# A nanobody against a Mucilaginibacter gliding motility-associated domain

The surface this nanobody covers is a patch of β-strands carrying exposed aromatic side chains, bordered by loops with several basic residues. It belongs to a gliding motility-associated C-terminal domain-containing protein from Mucilaginibacter. Nothing here was measured: the structures and outcomes all come from prediction.

Target sequence: FNNLYYPESLSEPSPYIALNEDGISVNRGLSPNGDGINDILMIKGITRYPDNKLMIMSRSGELVYEIKGYDNSNKVFDGHSNKTGAMQLPGTYFYSLDYSANGIAKHKTGFIVLKY

Starting nanobody: QVQLQESGGGLVQAGGSLRLSCAASAALSSFELLGWYRQAPGKERAAAAAADPGGGVFAADSVKGRFTISRDNAKNTVYLQMNSLKPEDTAVYYCAADRDIYGDEIYWGQGTQVTVSS

Backbone model:
Amino acid sequence: FNNLYYPESLSEPSPYIALNEDGISVNRGLSPNGDGINDILMIKGITRYPDNKLMIMSRSGELVYEIKGYDNSNKVFDGHSNKTGAMQLPGTYFYSLDYSANGIAKHKTGFIVLKY
Amino acid sequence: QVQLQESGGGLVQAGGSLRLSCAASAALSSFELLGWYRQAPGKERAAAAAADPGGGVFAADSVKGRFTISRDNAKNTVYLQMNSLKPEDTAVYYCAADRDIYGDEIYWGQGTQVTVSS
Repeated sequence: FNNLYYPESLSEPSPYIALNEDGISVNRGLSPNGDGINDILMIKGITRYPDNKLMIMSRSGELVYEIKGYDNSNKVFDGHSNKTGAMQLPGTYFYSLDYSANGIAKHKTGFIVLKY
Repeated sequence: QVQLQESGGGLVQAGGSLRLSCAASAALSSFELLGWYRQAPGKERAAAAAADPGGGVFAADSVKGRFTISRDNAKNTVYLQMNSLKPEDTAVYYCAADRDIYGDEIYWGQGTQVTVSS
């Protein structure tokens, strides 16, 4: 029974993984409220890959942010679309991050929660 | 420590359906995001579908209209209903649970294999 749960009979716990193998971690949320904490989408390790491309899409599939060379400083997502200038609604968004590691093209996707 | 256990994977014919389950060792209301990711052979793990605490549901463009995420809070279980399956949906499917979206810790299940034959 694959869906039967007995904690004392479970031989291995479910694995959990905090980091990807390229040393990149995309924060799963941001709160651009001007307090200096989580005001931008932080992508740890991204400056090692300056050829990157970040895309952020709304739940309807609308592209709301697109940049080459995301760097956590000059090129950042702070909740405003760089297509329209509009502040995006709170909620869950998709991201797509492309970069090259050791000459190999990489494509990372995930979810971002935007709160204010 | 949160444990996630996936089940419901298997071999299915193209056009068929499967329902994946993910049983959590903690109440689903304790998570800020619950989602399904998948990893096809030779590819990186990719987002497939997610649910937020406000009841919103999201699906990647490649599965939109075909995959539906849902939850049963009484059973601490998250489901992925997969319809109209295609061979390109072949992957290991992982349940993910996120308790603190600003932290470095996300919980993953061990994965369940889905194979779609043409």

Numbering is sequential along each chain, with no antibody scheme. At the start, the binder's framework, CDR1 and CDR2 lie against target F111, with CDR2 also reaching F94 and R59. CDR3 wraps around target R28 and G29, while binder E32 pairs with target K115. Substitutions are always in the binder, and each mutant is built on and compared with the best design so far.

## D52->H and G103->A

This mutant brings a large predicted loss and has no reliable pose. D52 in CDR2 only grazes target T92, while G103 in CDR3 makes a backbone hydrogen bond to target R28. Either larger replacement might crowd its site.

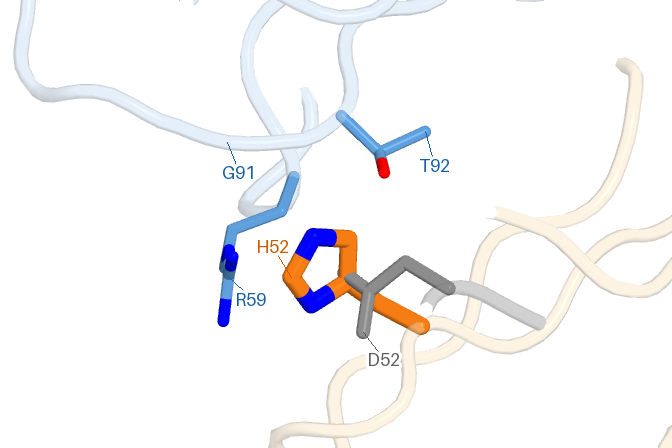
D52->H near target R59, G91 and T92, with the old side chain gray, the new one orange and target residues blue. Only one of the repeated predictions is pictured each time, with dashes for its possible hydrogen bonds; some don't hold up in repeat predictions, and the text doesn't count them.

## D52->L and I101->F

These substitutions are predicted to be very harmful, leaving the docking uncertain. I101 in CDR3 bonds backbone to backbone with target R28 and G29 and packs against V113 and K115. A ring may not fit there, though burying or losing the charge at 52 could also matter.

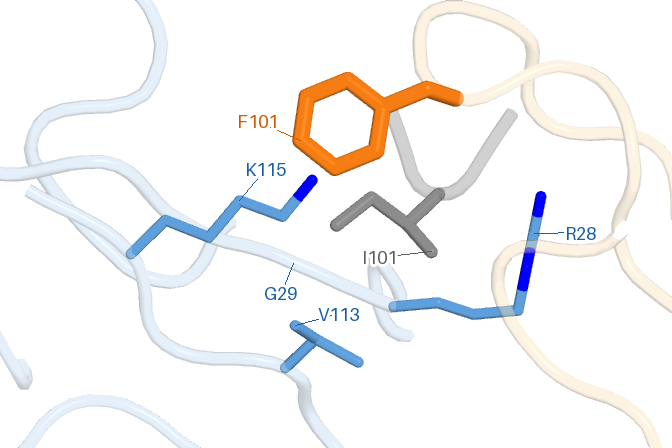
I101->F laid onto the earlier pose, with target R28, G29, V113 and K115.

## G103->R and D104->G

A predicted loss follows, with no dependable pose. Exchanging a glycine for arginine and removing an acid makes CDR3 more positive beside target R28, so repulsion is a plausible cause.

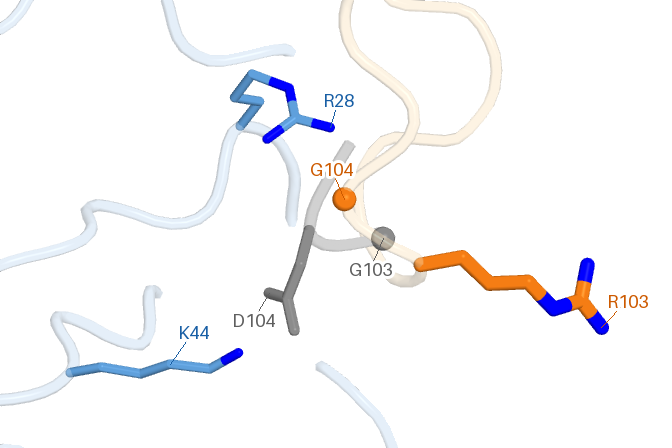
G103->R and D104->G laid onto the earlier pose, with target R28 and K44.

## Y102->F and I106->E

This CDR3 pair is predicted to be helpful and becomes the best design so far. Without the hydroxyl, the ring at 102 keeps target G29, L30 and N38 and adds S31 and K115. E106 turns plain packing against target R28 into a salt bridge and also touches I17. The pose shifts, giving up some hydrogen bonds while framework E44 finds target N20 and K108. Either substitution could be responsible.

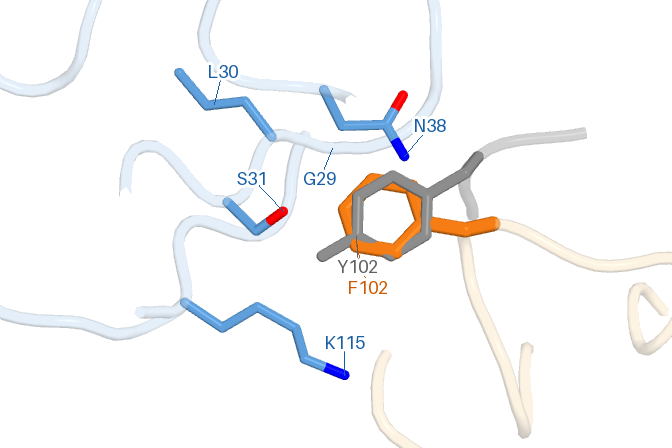
Y102->F among target G29, L30, S31, N38 and K115.

## F58->I and I101->V

The result is a predicted gain, and both are carried forward. In CDR2, I58 gives up target S58 but adds T92 and Y93, retaining R59, F94 and F111. A compact, branched side chain may sit better on these strands. V101 still packs against target R28, G29 and V113, but loses K115 and its hydrogen bond to R28.

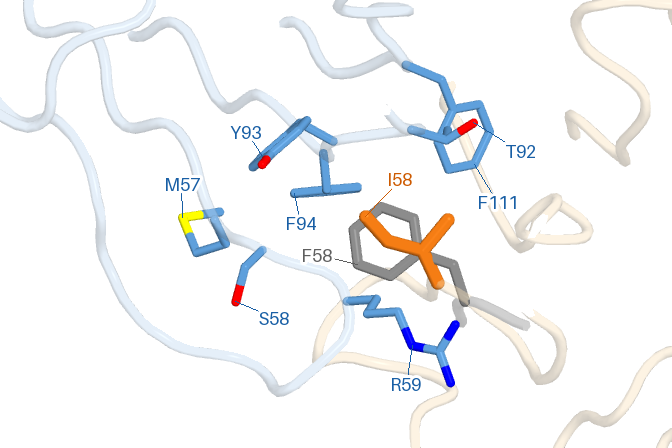
F58->I beside target R59, T92, Y93, F94 and F111.

## E32->Y, G55->M and I58->L

Together these are predicted to be very harmful, and no trustworthy pose emerges. Tyrosine cannot replace the salt bridge from CDR1's E32 to target K115, methionine adds bulk near target R59, and leucine moves the branch point at 58. Their effects cannot be separated.

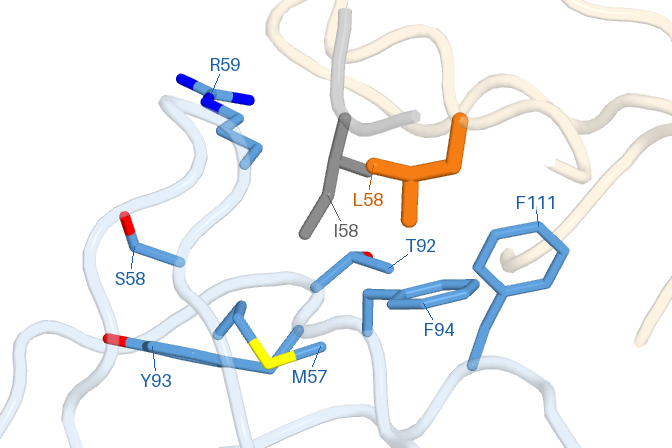
I58->L beside target R59, T92, F94 and F111.

## D52->N and F102->D

Here the predicted loss is large. D52, which in this pose forms a salt bridge with target R59, becomes an asparagine hydrogen-bonded to T92. D102 trades the ring's broad packing for a hydrogen bond to target S31 and a salt bridge with K115. The new polar contacts apparently fail to compensate.

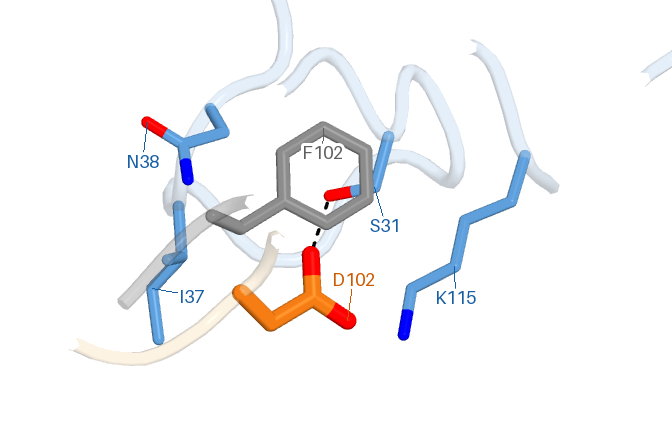
F102->D, with the old binder laid onto the new pose, near target S31, N38 and K115.

## D98->G and F102->I

The mutant is predicted to be strongly harmful. In CDR3, G98 loses the aspartate's salt bridge and packing with target R28, and I102 only brushes target N27, R28 and N38. Hydrophobicity alone seems insufficient at 102, although both sites lose contact.

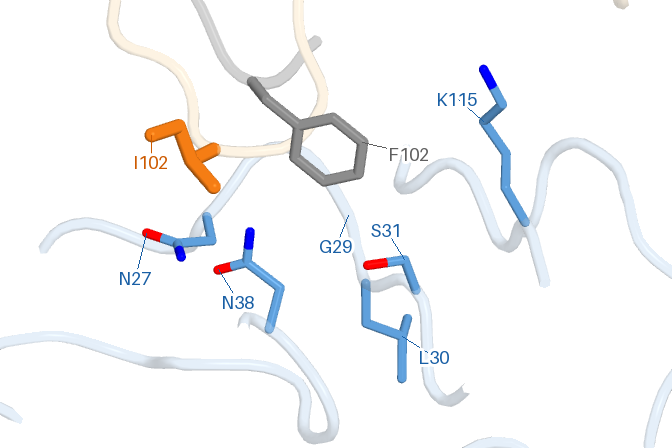
I102 replacing F102 near target G29, L30, S31, N38 and K115.

## D98->A and E106->G

This combination gives a large predicted loss and no settled pose. It removes both salt bridges to target R28 at once, probably leaving that arginine covered without a countercharge.

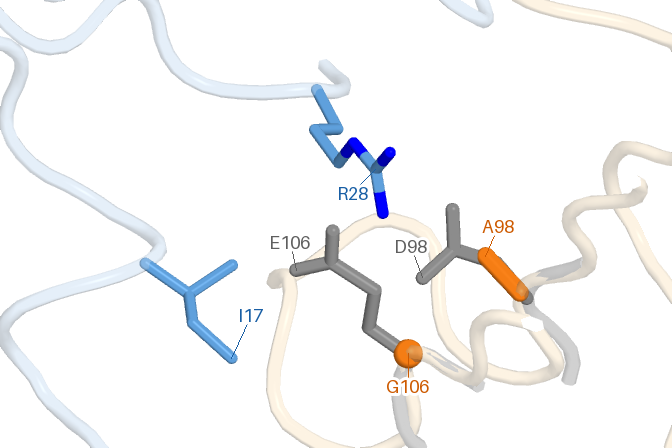
D98->A and E106->G laid onto the earlier pose, with target I17 and R28.

## L33->P and F102->S

A steep predicted loss results. Proline in CDR1 keeps target V113 but lets go of F111, while S102 is too small to fill the ring's place and only skims the target's loops. The pose shifts, and new hydrogen bonds to target R28 and G29 do not rescue it.

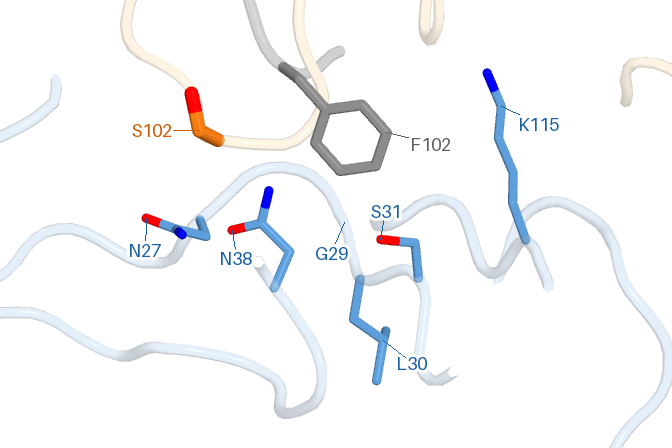
F102->S near target G29, L30, S31, N38 and K115.

## D52->V and E106->Y

These are predicted to do considerable harm. In a shifted pose, V52 packs against target T92, and Y106 against I17 and R28. The salt bridges these positions made to target R59 and R28 are gone, suggesting that packing does not replace both charge pairs.

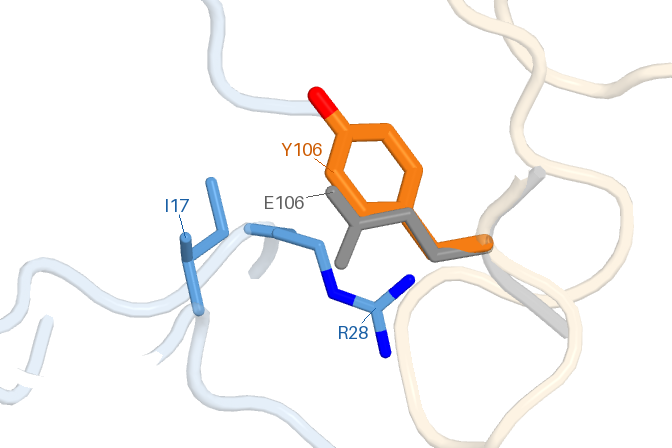
E106->Y beside target I17 and R28.

## I58->L and F102->Y

Though conservative, the pair is predicted to be harmful. L58 touches the same target residues as isoleucine, but Y102 retains only N38. The reduced packing at 102 is the more visible change, yet leucine's shape could also contribute.

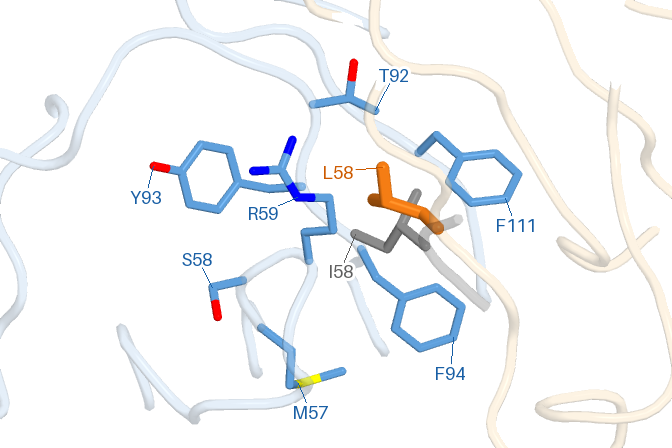
I58->L against target R59, T92, Y93, F94 and F111.

## E32->D and I58->F

This too is a predicted loss. The shorter D32 still pairs with target K115, whereas F58 regains target S58 and gives up T92 and Y93. That fits a preference for isoleucine without isolating it.

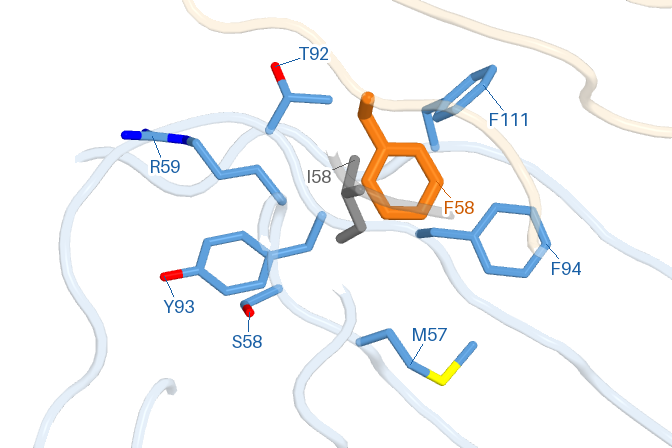
I58->F beside target S58, R59, T92, Y93, F94 and F111.

## G103->S and D104->E

The two are predicted to be helpful, making a new best design so far. Neither position held a steady contact in the parent. Now S103 makes a backbone hydrogen bond to target R28, and E104 packs against target Y16 and forms a salt bridge with K44, plausibly thanks to its extra methylene.

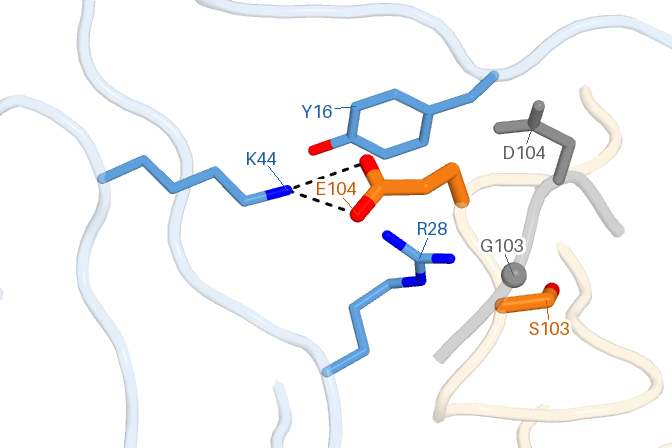
G103->S and D104->E, with the old binder laid onto the new pose, near target Y16, R28 and K44.

## L33->V and I58->M

The predicted loss for this mutant is severe. The shorter V33 leaves target F111 and V113 and scarcely reaches T92. M58 keeps isoleucine's partners, so the contacts point toward 33, though methionine's flexibility may cost something too.

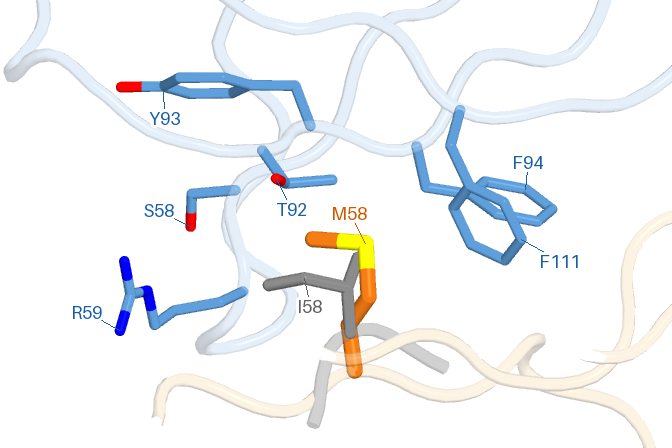
I58->M against target R59, T92, Y93, F94 and F111.

## V57->I and I58->M

This CDR2 pair is predicted to be harmful. Position 57 still only grazes target R59, and M58 keeps the same neighbours. Elsewhere, binder E104 loses its salt bridge with target K44, but the local contacts do not explain the result.

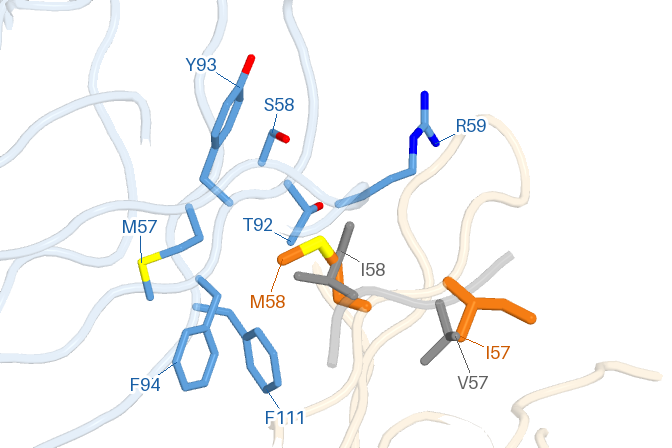
V57->I and I58->M near target R59, T92, F94 and F111.

## D98->F and F102->Y

These substitutions are predicted to be harmless but no better, and are not kept. F98 packs against target R28 without a salt bridge, and Y102 this time holds all the phenylalanine's partners except S31. With binder E106 present, the acid at 98 appears dispensable.

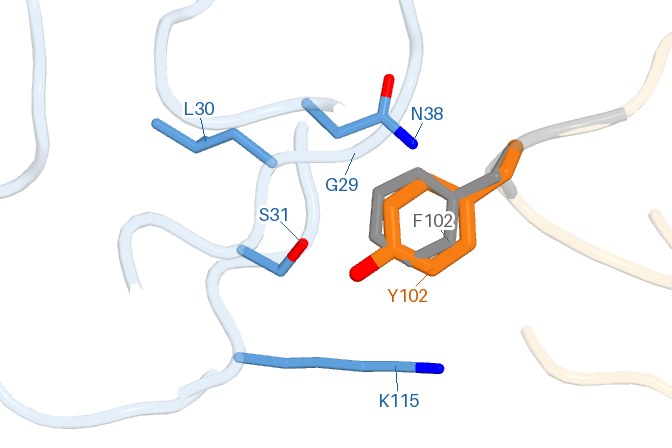
F102->Y among target G29, L30, S31, N38 and K115.

## P53->S, V57->T and D98->A

The trio yields a predicted gain and is carried forward. In CDR2, S53 makes no steady contact and T57 hardly meets target R59. A98 keeps packing against target R28 without the charge. Elsewhere, binder D52 and D61 gain packing with target T92 and F94, and D100 a backbone hydrogen bond to R28, so the benefit may be indirect. Unlike the earlier A98 mutant, this one retains E106.

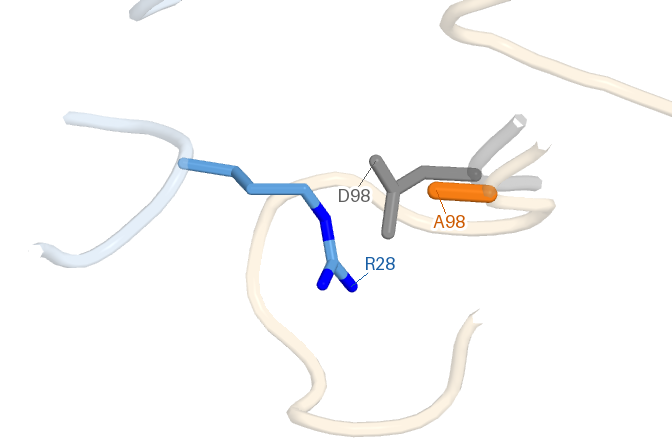
D98->A beside target R28.

## D100->I, S103->P and Y107->H

A large predicted loss accompanies these CDR3 substitutions. I100 exchanges its bond to target R28 for contacts with N38, V113 and K115. P103 bonds to the R28 backbone and packs against target N27 and N38, while H107 loses tyrosine's contact with target P15. The pose shifts and framework A60 and D61 leave target F94, so local additions may come at the expense of the overall fit.

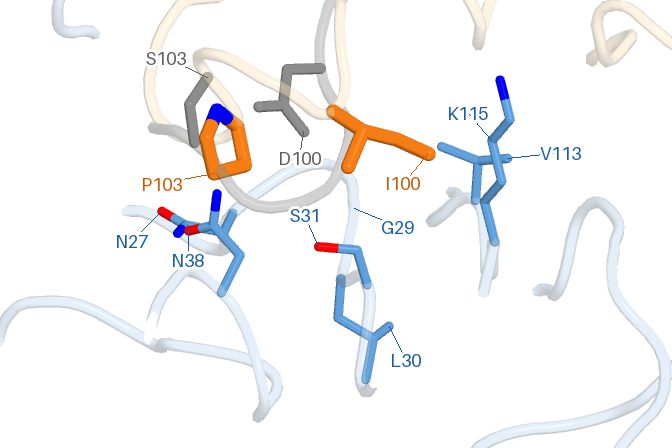
D100->I and S103->P, with the old binder laid onto the new pose, near target N27, R28, N38, V113 and K115.

## The resulting design

The overall best combines P53->S, V57->T, F58->I, D98->A, I101->V, Y102->F, G103->S, D104->E and I106->E. It is a large predicted gain over the start, with a confidently modelled interface.

Final nanobody: QVQLQESGGGLVQAGGSLRLSCAASAALSSFELLGWYRQAPGKERAAAAAADSGGGTIAADSVKGRFTISRDNAKNTVYLQMNSLKPEDTAVYYCAAARDVFSEEEYWGQGTQVTVSS

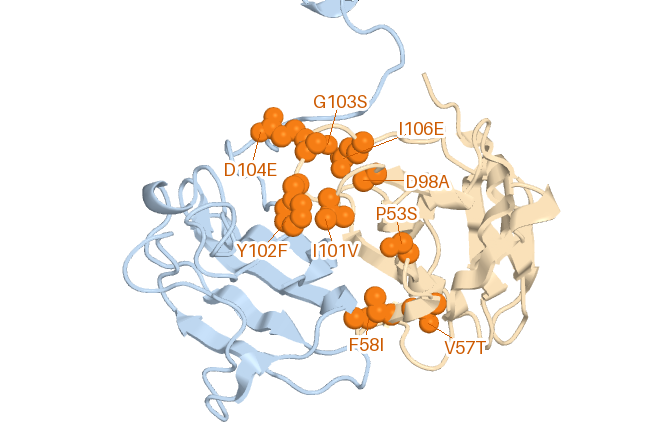
The final complex, with the target pale blue, the binder pale orange and side chains that differ from the start as orange spheres.

## What this target wants

Because substitutions came in groups, these preferences are inferences. On the strands, the predictions favor hydrophobic cover for target T92, Y93, F94, F111 and V113, supplied by binder I58, L33 and V101 with framework Y37, A47 and A50. At the target's G29 to S31 loop they favor an aromatic ring at binder 102, preferably phenylalanine.

Target R28 is best met by CDR3 backbone hydrogen bonds and an acid, here binder E106, with which position 98 can be neutral. Binder E32 and E104 supply the countercharges for target K115 and K44. Aspartate is the safest choice at binder 52, where it ends up hydrogen-bonded to target T92, since every mutant replacing it shows a predicted loss.

The predictions argue against removing both acids beside target R28, making CDR3 more positive, putting small or aliphatic residues at 102, shortening L33, or replacing I58, even with a side chain that touches the same neighbours.